# Editing a nanobody against a hemerythrin-like protein

The target is a putative hemerythrin-like metal-binding domain-containing protein from Alphaproteobacteria.

Target sequence: MTRLKWKDEYSVGDGEIDRQHQNLFSLIDRLEDHDLDASALAITFDKLDLYVGEHFADEEEKLIACNYDDLDAHIRQHNEFRDWLNTAKESFKSANEANMSIGSNVHDFLRDWLLSHILTADQAYKDWINK

Starting nanobody, numbered sequentially along the chain: EVQLVESGGGLVQPGGSLRLSCTASGMISGILAIGWYRQAPGNQRELAATILFGNFIFYADSVKGRFTISRDKNTVYLQMNSLKPEDTAVYYCHLRLRRGDRVISDYWGQGTQVTVSS

The predicted pose of the binder on its target:
């Protein structure tokens, strides 16, 4: 299992948001854990889903507070991810999948999405939240 | 308006094969999931196989290795091999569309009967 190595370029200049991003990558990395059985994998996915929702809400709150001018577009990206994640969560629970290859495949997608989001959409608000 | 048209069910002997197909028509955009659920008499509807946006495929443990789901545009197929009597059920096509931010619509086909009996 390869954990994401945090790089300074991932920072958005806010210590709390940066910590939340690191925690999200840690939760995503656990979806690939070789030692999880189906029950533990499902619990990890539920924790990730909850944390993502809370993180997006906290980030959006900061963007509202600083009157970020592209807030609506940012929220639309979050909602697209929320909707996909809810569907994936339901499909995983319905499939009753008990193997790491499914968790590993979802892990790569989630990590790539989150990193791309941080390096593009989140970088765009950097100067706004650090005024 | 969205419609799902299923075909391919029928009666087959144990060990046999069937191929289900389902074509979605109408205003089809924003597919989050397309796949197959099944319901045996006296049981709740359960997932058999589904394809998520991004081409992630989920199978129920009971069909893994015997069933193969595939998709060509708005048509989804379920190849069912090595069929067992416990596969006897009505198979429903399922489509989940993202219509907008937090606006999700689920659509179901009429169902096609699969019966595995000697």

Every structure and binding outcome here is computed rather than measured.

## Step 1

Q: The binder's R98, in CDR3, lies against target E80 and forms a salt bridge with D83. What does R98L do to predicted affinity?

A: Lowers it sharply. The variant cannot be placed reliably on the target, probably because leucine offers this acidic patch no positive charge. The starting design remains the current lead.

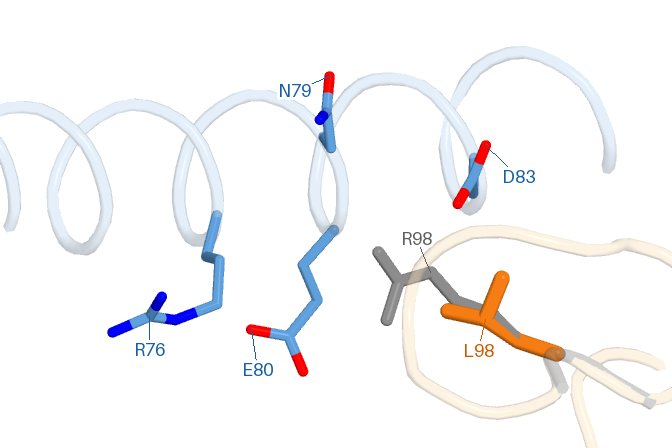
R98L laid onto the earlier pose, with the old side chain gray, the new one orange, and target R76, N79, E80 and D83 blue. Each close-up shows one of several predicted models, with close polar atoms joined by dashes; the text goes by what most predictions agree on, which may be fewer bonds.

## Step 2

Q: In CDR1, L32 touches target D83 and T87. Would L32W be expected to bind less well than the current lead?

A: Yes, weaker binding is predicted. Tryptophan reaches target E80, D83 and W84, but both it and binder L52 lose T87. The large ring may crowd its neighbours.

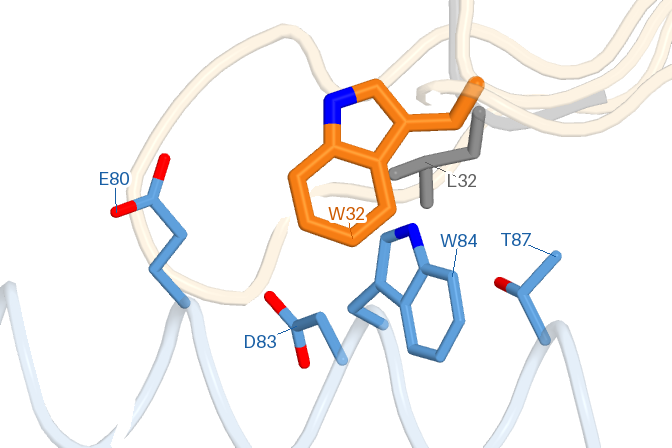
L32W with target E80, D83, W84 and T87.

## Step 3

Q: T50 in CDR2 grazes target S91, and G100 in CDR3 grazes target D83. What is your verdict on T50H+G100R: help, hindrance or neither?

A: A predicted hindrance. H50 hydrogen-bonds to target S91, but R100 finds no stable partner and binder F58 loses target A95. Either edit could be responsible.

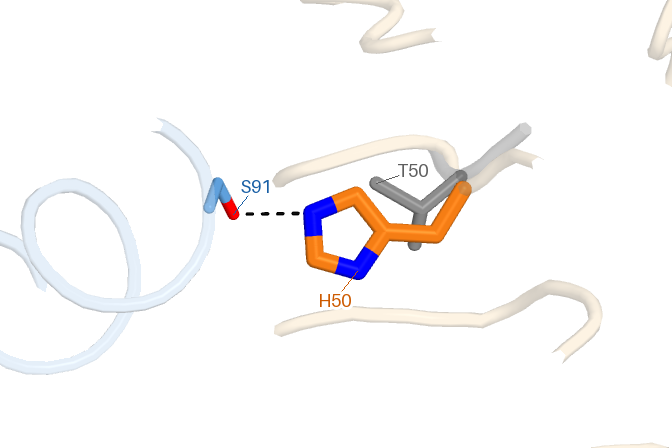
T50H with target S91.

## Step 4

Q: CDR3's D101 rests against target R76 and hydrogen-bonds to N79. How does D101H affect modelled affinity?

A: It lowers it. Histidine keeps target R76 but loses N79, and binder R102 slips off target N79 and R82. A negative charge probably suits the surroundings of R76 better.

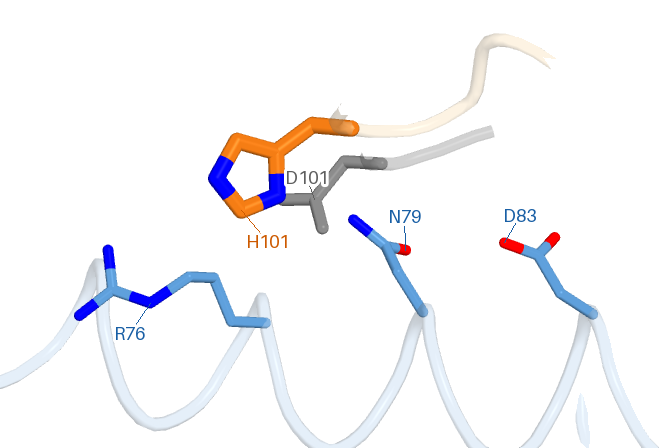
D101H with target R76, N79 and D83.

## Step 5

Q: CDR3's R96 hydrogen-bonds to target T87 and pairs with E90's charge. Is weaker binding to be expected from R96F?

A: Yes, far weaker binding is predicted. No dependable bound arrangement emerges. Phenylalanine's side chain can supply neither the hydrogen bond nor the salt bridge, which likely removes an anchor.

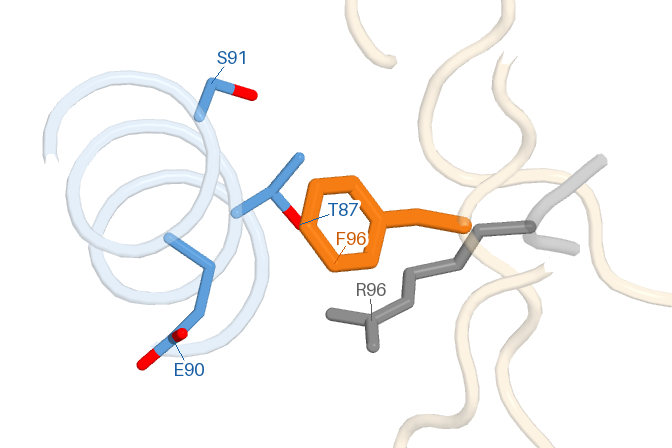
R96F with target T87, E90 and S91.

## Step 6

Q: F58 in CDR2 sits against target S91, F92, A95 and I102. Is F58L a help, a hindrance or neither?

A: A help, by prediction, and it joins the current lead. Leucine touches target S91, F92 and M100. Framework residue Y37 now meets target S94, and binder L47 forms a backbone hydrogen bond with it. The smaller side chain may let the framework settle closer.

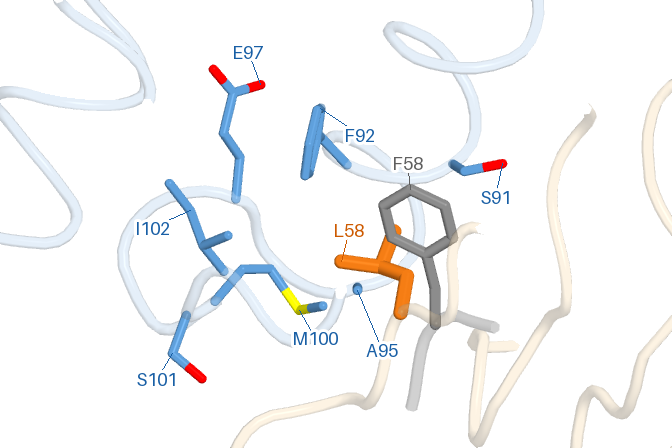
F58L with target S91, F92, A95, E97, M100, S101 and I102.

## Step 7

Q: CDR2's F53 now touches target W84 and F109. What does F53P do to computed affinity?

A: Raises it, so the edit is carried forward. Proline keeps both contacts and restores a backbone hydrogen bond to W84 seen in the starting design, while binder F56 gains target A88 and I102. Proline's rigidity may hold the loop in a suitable shape.

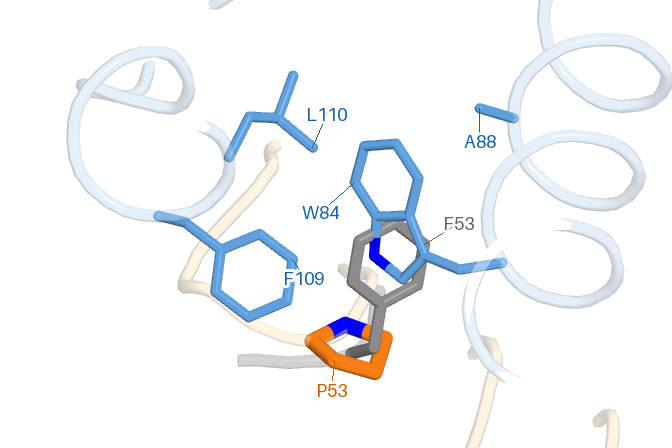
F53P with target W84, A88, F109 and L110.

## Step 8

Q: I57 in CDR2 only brushes target S101, I102 and G103. Would weaker binding be expected with I57P?

A: Yes, much weaker binding is predicted. P57 makes no lasting contact, and binder L52, P53 and F56 lose target T87, F109 and W84, respectively. Proline restricts the backbone and removes its amide hydrogen, which here may distort CDR2.

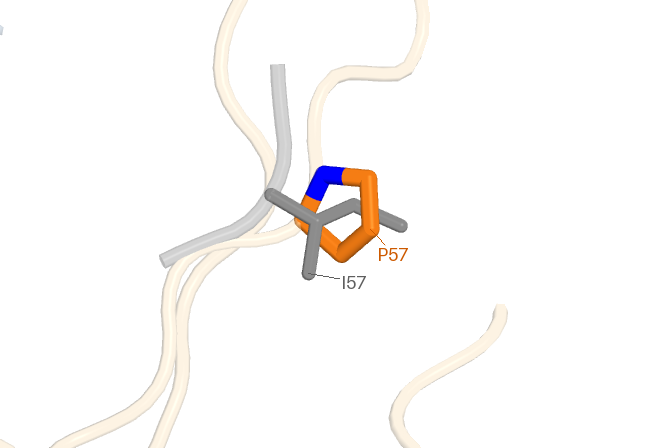
I57P, with the old binder laid onto the new pose and no target residue near enough to draw.

## Step 9

Q: Binder L32 now touches target D83, W84 and T87, while binder I57 skims target residues 101 to 103. Your verdict on L32V+I57L?

A: A hindrance in the models. V32 keeps only T87, L57 stays peripheral, and binder R102 loses its backbone hydrogen bond to target D83. Valine may be too short, though the pairing leaves the cause open.

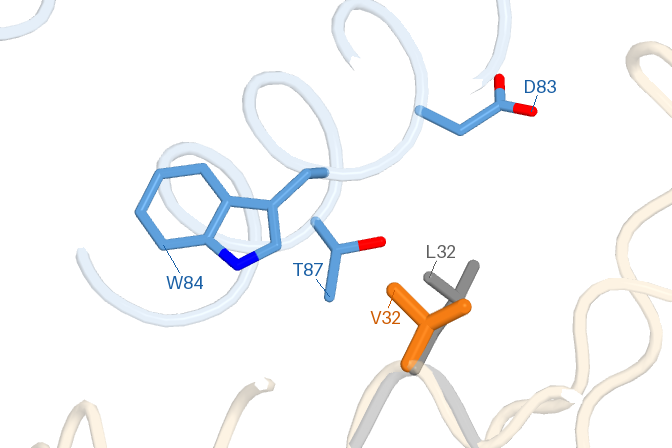
L32V with target D83, W84 and T87.

## Step 10

Q: Binder F56 contacts target F45, W84, A88, I102 and V106, and binder D101 contacts target R76 and N79. What does F56V+D101E do to predicted affinity?

A: Raises it, and both edits enter the current lead. V56 nestles against target W84, N105, V106 and F109, while E101 keeps R76 and the hydrogen bond to N79. Compact valine may fit this largely hydrophobic patch better, but this step cannot divide the credit.

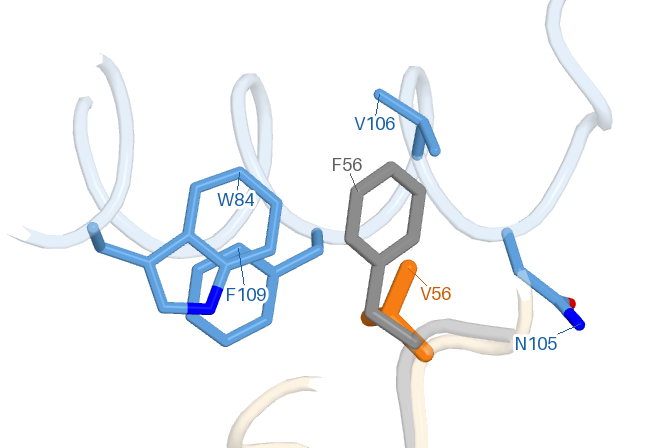
F56V with target W84, N105, V106 and F109, the old binder laid onto the new pose.

## Step 11

Q: In CDR3, R98 engages target E80 and D83, and binder I104 also leans on D83. Should R98F+I104L be expected to weaken binding?

A: Yes, the expected drop is large. Both new residues touch D83, but position 98's salt bridge is gone and binder E101 leaves target R76 and N79. Step 1 points to the lost arginine, although I104L may contribute.

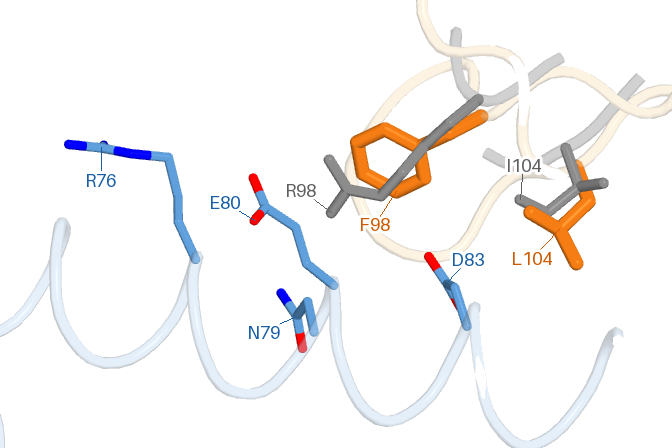
R98F+I104L with target R76, N79, E80 and D83.

## Step 12

Q: Binder L32 now rests on target D83 alone, and binder E101 meets target R76 and N79. Does L32I+E101D help, hinder or do neither?

A: Neither, really: predicted binding is comparable, and the current lead stays. I32 touches target D83 and W84, while D101 loses R76 but still hydrogen-bonds to N79. Both edits conserve side-chain character, which probably explains the tolerance.

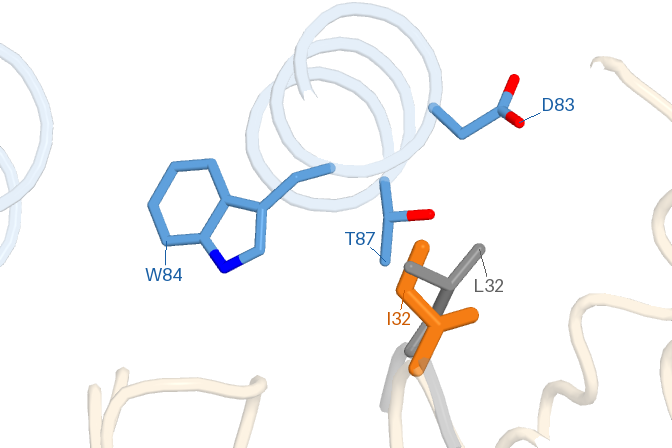
L32I with target D83, W84 and T87.

## Step 13

Q: A33 in CDR1 scarcely reaches target T87. What happens to modelled affinity with A33Y?

A: It falls steeply. Tyrosine presses against T87, while binder R96 loses its contact and hydrogen bond there. The ring seems to displace a more valuable partner.

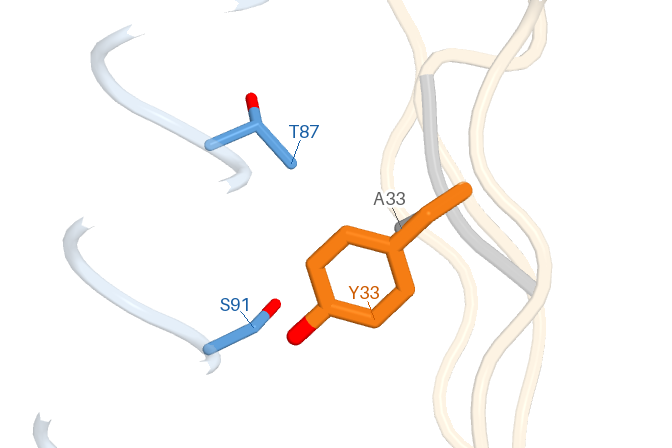
A33Y with target T87 and S91.

## Step 14

Q: CDR2's L52 lies across target W84, T87 and A88. Would L52Y be expected to bind less well?

A: Yes, far weaker binding is predicted. Tyrosine keeps those contacts and adds a hydrogen bond to target S91, although binder E101 loses target R76. The contacts do not explain so large a drop.

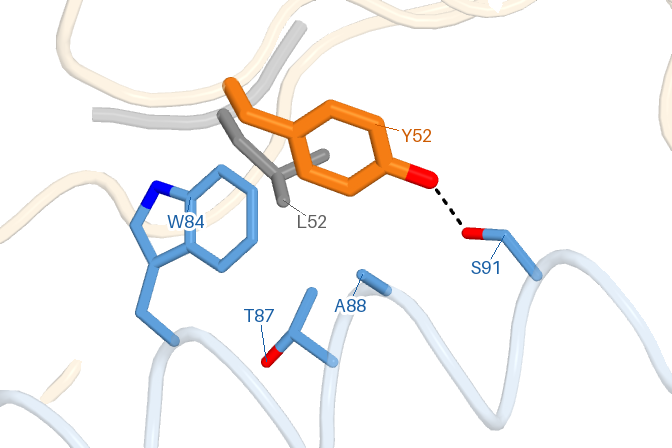
L52Y with target W84, T87, A88 and S91.

## Step 15

Q: Binder V56 sits among target W84, N105, V106 and F109. How would you judge V56Y: help, hindrance or neither?

A: A major predicted hindrance. Tyrosine keeps all but V106, and binder L52, E101 and R102 lose contact with target T87, R76 and N79, respectively. Its bulk may shift the whole binder.

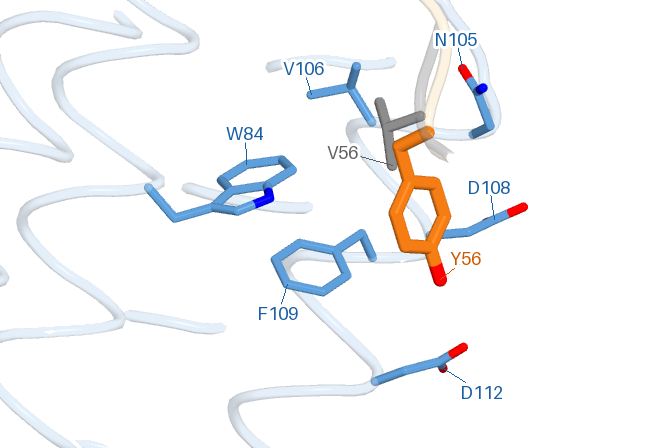
V56Y with target W84, N105, V106, D108, F109 and D112.

## Step 16

Q: Binder L52 covers target W84, T87 and A88, and binder E101 engages target R76 and N79. What does L52V+E101R do to computed affinity?

A: Lowers it greatly. V52 reaches only W84, R101 has no settled partner, and binder R98 loses its close fit against target E80 and D83. Shorter reach and repulsion from R76 are both plausible causes.

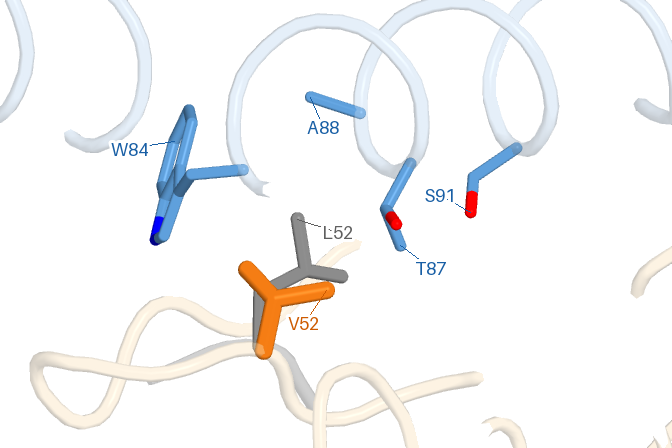
L52V with target W84, T87, A88 and S91.

## Step 17

Q: Binder R98 still touches target E80 and bridges to D83. With the current lead changed since step 1, is R98L expected to weaken binding?

A: Yes, much weaker binding is again predicted. Leucine hardly reaches D83, and binder E101 and I104 lose their contacts too. The arginine appears to hold the surrounding loop against the target helix.

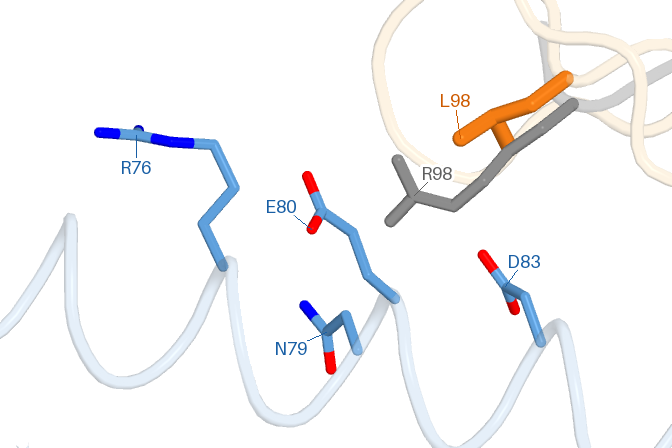
R98L with target R76, N79, E80 and D83.

## Step 18

Q: Binder V56 touches target W84, N105, V106 and F109. What is your verdict on the reversal V56F?

A: A hindrance, as modelled. Phenylalanine spreads over target F45, W84, A88, F92, I102 and V106 but leaves N105 and F109, and binder L47 loses target A95. Because binder E101 is unchanged, this isolates a benefit of valine, suggesting that fit matters more than breadth of contact.

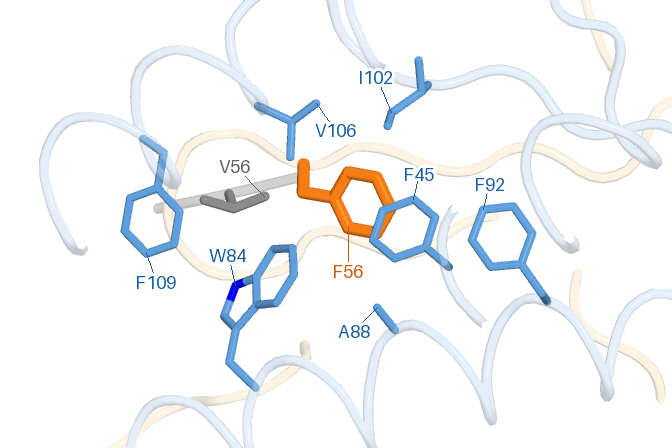
V56F with target F45, W84, A88, F92, I102, V106 and F109.

## What this target wants from a binder

The best design carries F53P+F56V+F58L+D101E. It is predicted to bind far better than the start, with a confidently modelled interface.

Final sequence: EVQLVESGGGLVQPGGSLRLSCTASGMISGILAIGWYRQAPGNQRELAATILPGNVILYADSVKGRFTISRDKNTVYLQMNSLKPEDTAVYYCHLRLRRGERVISDYWGQGTQVTVSS

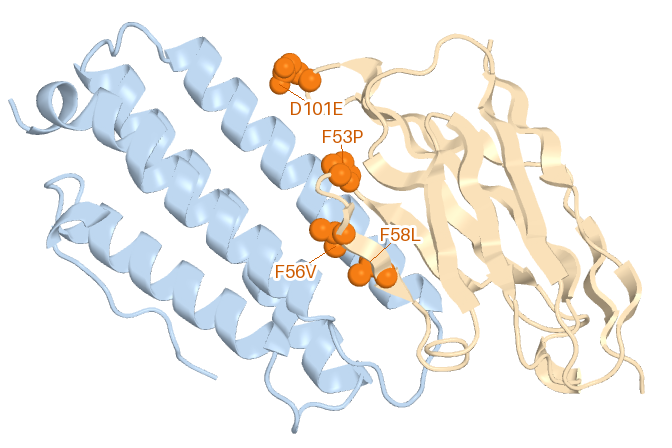
The final complex, with the target pale blue, the binder pale orange and side chains that differ from the start as orange spheres.

In CDR3, the predictions favor charges that complement the target helix: arginine at 96 for target T87 and E90, arginine at 98 for target E80 and D83, and an acid at 101 for target R76 and N79. Binder R102 and I104 also meet target D83, though neither is edited alone.

In CDR2, they favor modestly sized nonpolar side chains around target W84: leucine at 52, proline at 53 and valine at 56. Leucine is preferred to phenylalanine at 58, perhaps because it lets framework Y37 and L47 settle on target S94. In CDR1, leucine or possibly isoleucine suits 32, and alanine suits 33.

The predictions argue against replacing binder R96 or R98 with hydrophobic residues, giving up the acid at 101, or putting proline at 57. They also disfavor the aromatic rings tried at binder positions 32, 33, 52 and 56, even where those rings add contacts.